Substitutions in a nanobody directed at a DUF3574 domain-containing protein

The target is a DUF3574 domain-containing protein from Acetobacteraceae.

Target sequence: MTLARCATLTGLLLAGGCTINAGAPRPAEVVVLPTPCPAGMTERSALTAFFGRNVRQDGREFLRVPEAEWERFRLAHLTPRFPQGSTILDAVGTWQGQALAEPTKVFLVTVPSETAEAALHSLRAAIDTYRRDFQQQSVGILVTKACAAGF

Starting nanobody, numbered sequentially along the chain: QVQLQESGGGLVQAGGSLRLSCAASGSLGKFNVMGWYRQAPGKEREFVATIESGGSAYYADSVKGRFTISRDNAKNTVYLQMNSLKPEDTAVYYCAVHTLSDDDDTKAFSYWGQGTQVTVSS

Computed backbone of the complex, before any changes:
């Protein structure tokens, strides 16, 4: 839970030196409600990884991981670790202050929440291989919980 | 089309060893990954070990140091040497092959065996 502080209250949740003004509209809050899942759904964890496909070399940026190389990596390192299934999205990512878009594969898998730590450990091992083999500085990871059906 | 035939399962006492074999019939693409998965009753199928056509092998943490995967590319056969077996290793073991088409290396196929039972008694 993060304390929100702001100098301007309308429509923003910010950390910072704010004074709450009595009688002013309350700032919007984002609350994660702990609720049981609706009938027919179970709690699961979604692991999301953002595999950037470019490298920077000699001040230039170029595609390092074309589709065939991505498929080889997926078959060798992702498919075995997540045999129940996963989703791949084609996306573009942008760097702060850069106009250029980097081709990105977004890998999404859902697992039972009680197995999420082991699944994350396994995903990190695949990510370490990707980073080493394709000279990538980092791969972004999100872990989220949700009520799910159909997995 | 690829067909997989597992063999080598059975009943063994804890601390014992088994060697699983899986022969692939049919033509595999030049890039392929052969491997072993297992499923215990009431659990999801889990990764055990894989080996690439180039020889690189990968293991689940639960089996590192006890299991060794190998392959014979001339026979399109993958092996799993299982040592220091524990009751927790009891499961149906499945062979799988994941391959890329030689004609279009953005097309992938997966083939699964029927499974072989491994039972480790205490």
């Amino acid at each position: 839970m993060t304390l929100a502080r702001c100098a301007t209250l309308t429509g923003l949740l910010l950390a910072g030196g704010c004074t709450i003004n009595a009688g002013a509209p309350r700032p919007a809050e984002v609350v994660v409600l702990p609720t049981p899942c609706p009938a027919g759904m179970t709690e699961r964890s979604a692991l999301t990884a953002f595999f950037g496909r470019n490298v920077r070399q000699d001040g230039r940026e170029f595609l390092r991981v074309p589709e065939a190389e991505w498929e080889r990596f997926r078959l060798a390192h992702l498919t075995p670790r997540f045999p129940q299934g996963s989703t791949i999205l084609d996306a573009v990512g942008t760097w702060q202050g850069q106009a250029l878009a980097e081709p990105t594969k977004v890998f999404l898998v859902t697992v039972p929440s009680e197995t999420a730590e082991a699944a994350l450990h396994s995903l990190r091992a695949a990510i370490d291989t990707y980073r080493r083999d394709f000279q990538q500085q980092s791969v972004g990871i999100l872990v989220t919980k949700a009520c799910a059906a159909g997995f | 089309q690829v067909q997989l035939q597992e063999s080598g399962g059975g009943l063994v006492q804890a601390g014992g060893s088994l060697r699983l074999s899986c022969a692939a019939s049919g033509s595999l693409g030049k890039f392929n990954v052969m491997g072993w998965y297992r499923q215990a009753p009431g659990k999801e199928r889990e990764f055990v070990a894989t080996i690439e056509s180039g020889g690189s092998a990968y293991y689940a943490d639960s089996v590192k140091g006890r299991f060794t995967i190998s392959r014979d590319n001339a026979k399109n056969t993958v092996y799993l040497q299982m040592n220091s077996l524990k009751p927790e290793d009891t499961a149906v073991y499945y062979c799988a092959v994941h391959t890329l088409s030689d004609d279009d290396d953005t097309k992938a196929f997966s083939y699964w065996g029927q499974g072989t039972q491994v039972t480790v008694s205490s």

All structures and binding effects described here are computed, with a model's rating of the interface standing in for measurement.

The first step applies Y58F/H98R/T99S to the starting design, and the predicted effect is strongly negative. In the baseline, the binder's Tyr58 lies against target His77, its His98 against target Leu75 and Thr79, and its Thr99 only grazes Leu75. The variant cannot be placed reliably, so its contacts are unknown. A long, charged arginine may suit the surface around Leu75 poorly, though the other substitutions could contribute.

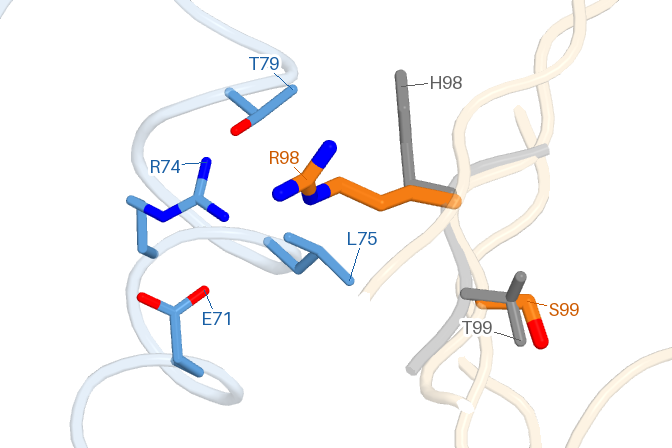
H98R and T99S overlaid on the earlier pose near target Glu71, Arg74, Leu75 and Thr79, with old side chains gray, new ones orange and target residues blue. The close-ups each come from a single predicted structure, whose polar contacts are dashed; the text follows the consensus of the predictions, so the two can differ.

F31Y/T50H/T99P ranks far worse than the baseline. Originally, the binder's Phe31 in CDR1 rests on target Arg72 and Leu75, and its Thr50 in CDR2 meets target Pro80. No dependable arrangement emerges after the change. Proline at 99 could distort the CDR3 backbone next to the binder's His98, while histidine brings a polar ring to Pro80.

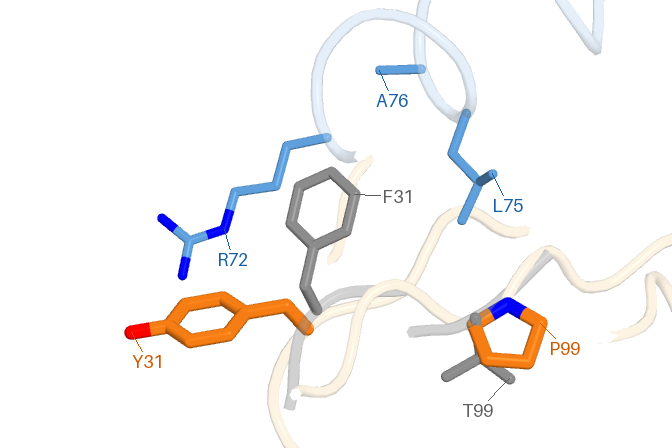
F31Y and T99P overlaid on the earlier pose beside target Arg72, Leu75 and Ala76.

The pair F31E/Y58Q is predicted to diminish binding sharply, leaving the orientation of the nanobody uncertain. It removes the aromatic rings that lay against target Arg72, Leu75 and His77. Glutamate might in principle pair with Arg72, but it would be a poor substitute for a ring covering the nonpolar Leu75.

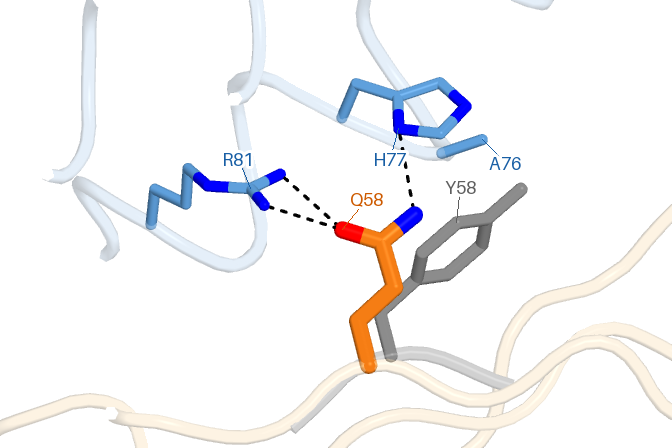
Y58Q with target Ala76, His77 and Arg81.

With F31Y/T50S, the nanobody is a better predicted binder. Its Tyr31 keeps the contact with target Arg72 but gives up Leu75, and Ser50 only brushes target Ala76 and Pro80, where threonine sat firmly on Pro80. These lighter contacts do not explain the gain. Both substitutions enter the baseline, and the tolerance of Tyr31 suggests that T50H or T99P lay behind the second step's result.

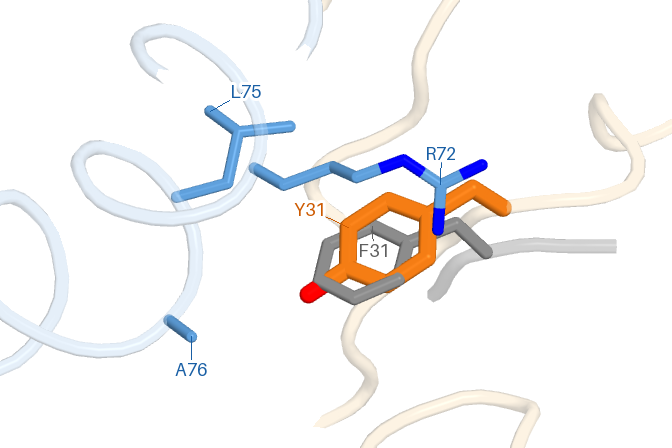
F31Y with target Arg72, Leu75 and Ala76.

Next comes S50L/H98Y/D105N, which is far inferior by the score and yields no trustworthy complex. Leucine adds bulk near target Pro80, tyrosine enlarges the ring that lay on target Leu75 and Thr79, and asparagine removes a CDR3 charge beside target Ala68. Both replacements of the binder's His98 so far are larger than histidine, which hints at limited room without establishing it.

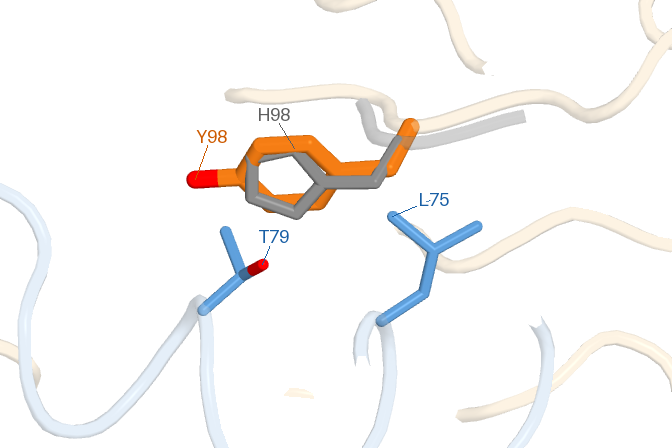
H98Y with target Leu75 and Thr79.

For Y31D/V33L/S50Y, the predicted effect is heavily negative. The baseline sets Tyr31 against target Arg72 and Val33 against target Leu75 and Ala76, with Ser50 nearby. The variant has no well-defined position on the target. It may suffer from losing the ring at 31, or from enlarging two side chains that face the same stretch of helix.

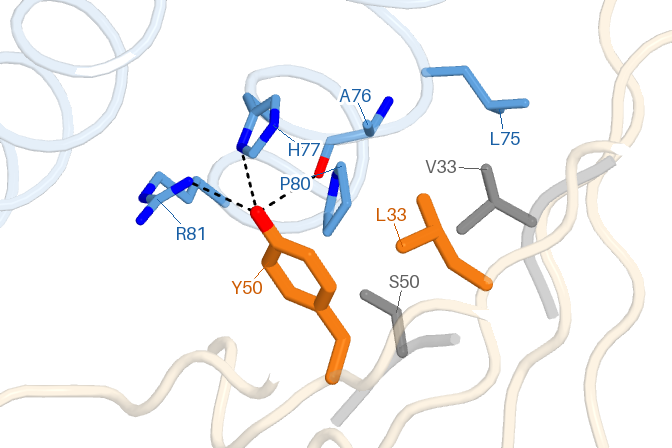
S50Y and V33L with target Leu75, Ala76, His77, Pro80 and Arg81.

Y31K/D105G/A108G gives a much poorer predicted binder, whose contacts cannot be read with confidence. Lysine brings a positive charge to a position facing target Arg72. The glycines remove the side chains with which the binder's Asp105 and Ala108 touched target Ala68 and Leu75, and they may also loosen CDR3.

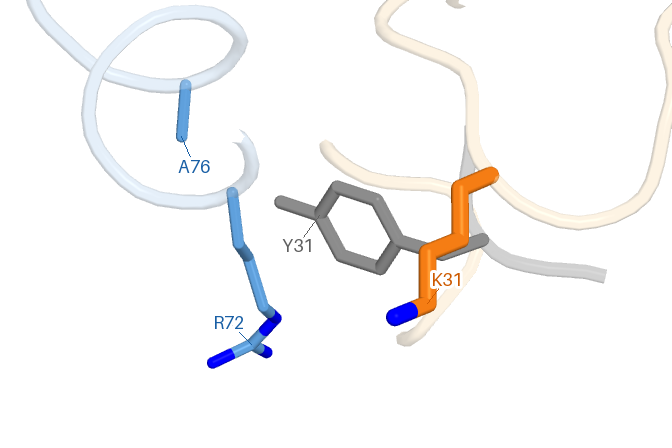
Y31K with target Arg72 and Ala76.

The combination Y31W/S50K/Y58K also ranks far below the baseline, again without a settled binding mode. Tryptophan preserves an aromatic surface for target Arg72, although a broader one. The lysines replace residues next to target Pro80 and His77, close to target Arg81, so charge repulsion is one plausible cause.

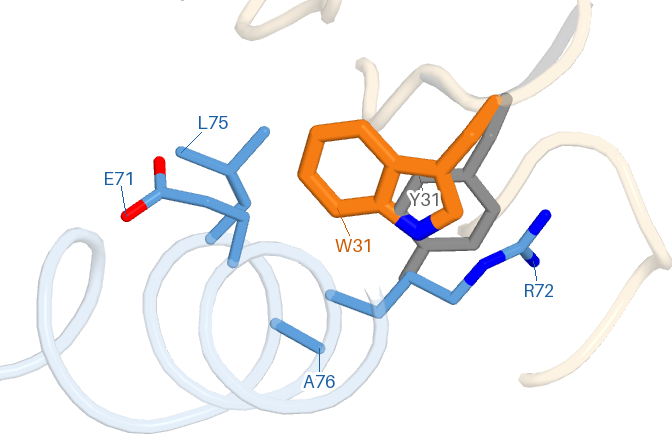
Y31W overlaid on the earlier pose beside target Glu71, Arg72, Leu75 and Ala76.

A step with V33S/D105N is predicted to diminish binding greatly, and the model finds no convincing fit. The binder's Val33 offered a compact nonpolar surface to target Leu75 and Ala76, which serine cannot match. Asparagine retains the shape of Asp105 beside target Ala68 but lacks its charge. Either loss could account for the result.

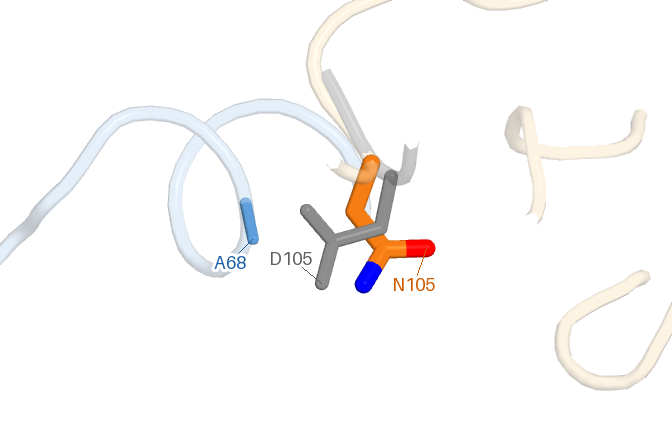
D105N overlaid on the earlier pose beside target Ala68.

S50W/T106S is inferior to the baseline by the score. Where serine made only glancing contact, the binder's Trp50 lies against target Ala76, Pro80 and Arg81 and forms a hydrogen bond to the Ala76 backbone. Its Phe47 also gains a contact with Arg81. At 106, however, threonine's contact with target Glu67 gives way to serine's faint touch on Glu71. That loss may outweigh the gains, or the indole may carry a cost that the contacts do not reveal. Because tryptophan can be accommodated, bulk at 50 alone is unlikely to explain the earlier results.

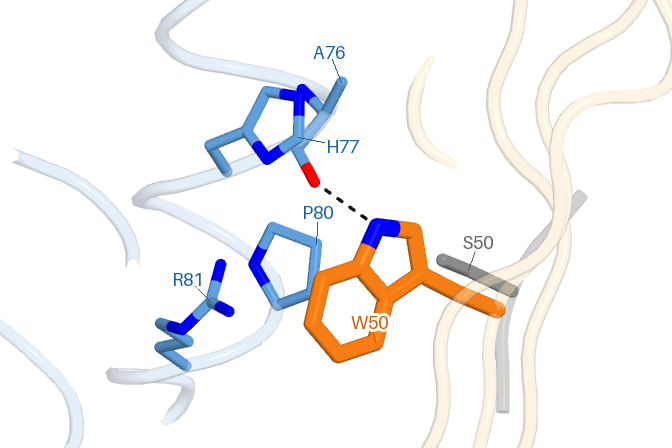
S50W with target Ala76, His77, Pro80 and Arg81.

Introducing L100E/D105L has a strongly negative predicted effect, with no reliable placement. The binder's Leu100 lay against target Glu71 and Leu75, so glutamate would both remove nonpolar contact and bring like charges together. Leucine at 105 looks chemically compatible with target Ala68, but it removes an aspartate that might help shape the loop.

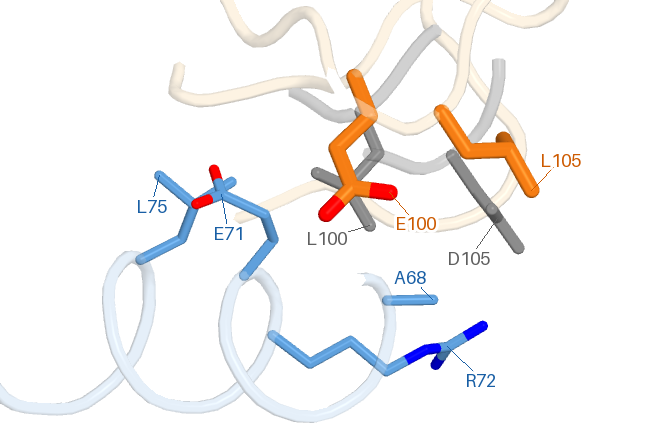
L100E and D105L overlaid on the earlier pose near target Ala68, Glu71, Arg72 and Leu75.

The nanobody carrying L100F/D105F/T106Y ranks much worse. The original CDR3 side chains met target Glu71 and Leu75, Ala68, and Glu67, respectively, whereas the variant gives no credible complex. Three aromatic rings may be more than this loop can fit against the helix.

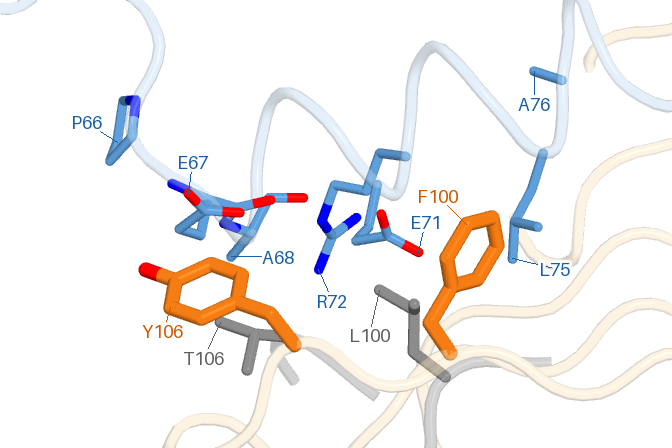
L100F and T106Y overlaid on the earlier pose near target Pro66, Glu67, Ala68, Glu71, Arg72, Leu75 and Ala76.

E52M/D105H produces a far poorer predicted binder, and its position on the target is unresolved. The binder's Glu52 and Asp105 touched target Ala76 and Ala68, neither of which offers a charge partner, so the old contacts say little about the size of the drop. Every variant that replaces Asp105 has fallen steeply, although always with other substitutions present.

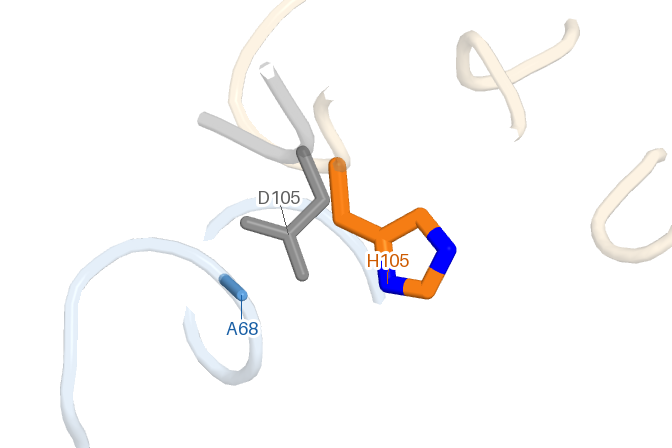
D105H with target Ala68.

Y31F/Y58S/T99I is predicted to boost binding. The restored Phe31 again covers target Leu75 as well as Arg72. Ser58 only skims target His77 and Arg81, while the binder's Ser50 now sits firmly on target Pro80 and its Phe47 reaches Arg81. Ile99, like threonine before it, just grazes Leu75, and the binder's Thr106 loses its firm contact with target Glu67. Removing the ring at 58 may let the neighboring residues settle closer, but no substitution can be credited alone. All three pass into the baseline, alongside Ser50.

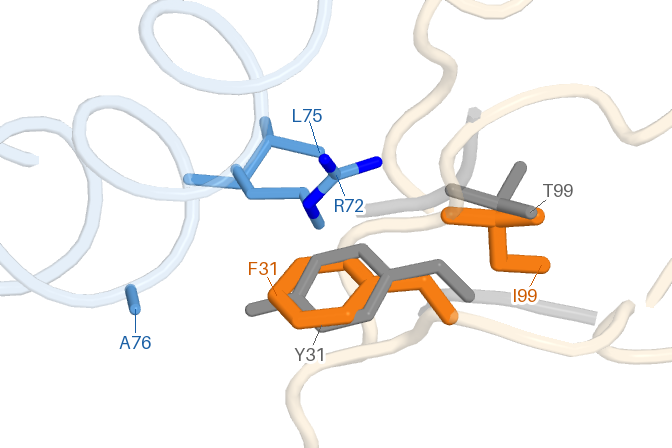
Y31F and T99I with target Arg72, Leu75 and Ala76.

With S50T/G54D/T106S, the design ranks worse and the baseline stands. The binder's Thr50 meets target Pro80 as serine did, and neither glycine nor aspartate at 54 makes a lasting target contact. Ser106 loses threonine's faint contacts with target Glu67 and Glu71. Such small differences leave the decline largely unexplained, although both variants containing T106S rank below their baselines.

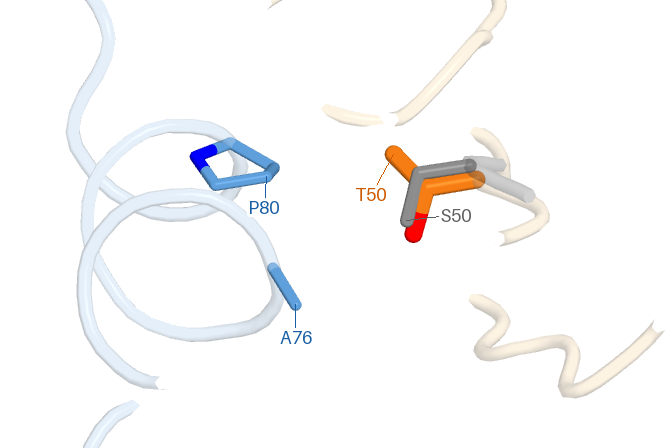
S50T with target Ala76 and Pro80.

The best design overall is therefore the product of the fourteenth step. It differs from the start by T50S/Y58S/T99I, with position 31 back at phenylalanine. It ranks far better than the starting nanobody, and its modelled interface is moderately confident.

Final sequence: QVQLQESGGGLVQAGGSLRLSCAASGSLGKFNVMGWYRQAPGKEREFVASIESGGSASYADSVKGRFTISRDNAKNTVYLQMNSLKPEDTAVYYCAVHILSDDDDTKAFSYWGQGTQVTVSS

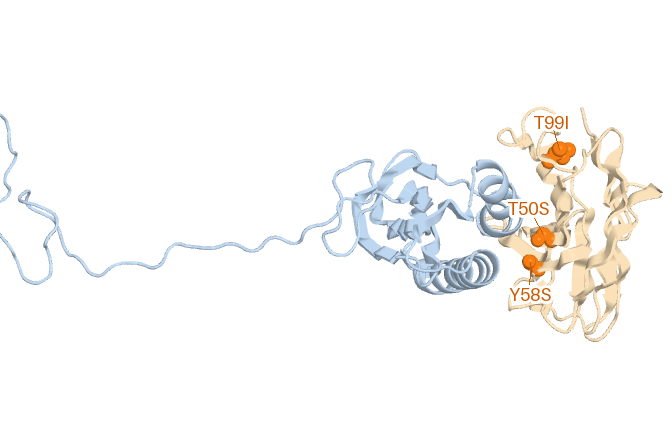
The final complex, with the target pale blue, the binder pale orange and the side chains that differ from the start as orange spheres.

The predictions favor a binder that covers the target's helical surface from Ala68 to Arg81, above all Leu75 and Pro80. The binder's Phe31, Val33, His98, Leu100 and Ala108 surround Leu75, with Phe31 also meeting Arg72 and His98 meeting Thr79. Position 31 suits phenylalanine or tyrosine, while 33, 100 and 108 are best left aliphatic and 98 as histidine. Glu52 and Asp105, against target Ala76 and Ala68, are likewise worth keeping. Around Pro80, the favored arrangement combines the framework rings of Tyr37 and Phe47 with serine at 50, accompanied by serine at 58 and isoleucine at 99. Elsewhere in the modelled framework, the binder's Glu44 forms a salt bridge with target Arg44 and its Asp61 a hydrogen bond with target His121, though neither position was varied.

The predictions argue against charged residues at 31, 98 or 100, added bulk in the CDR3 contacts, replacement of Asp105 and shortening of Thr106. Since every step changes several residues, these cautions are inferences from combinations. They point toward preserving the close fit around target Leu75 and Pro80 rather than seeking extra contacts with larger side chains.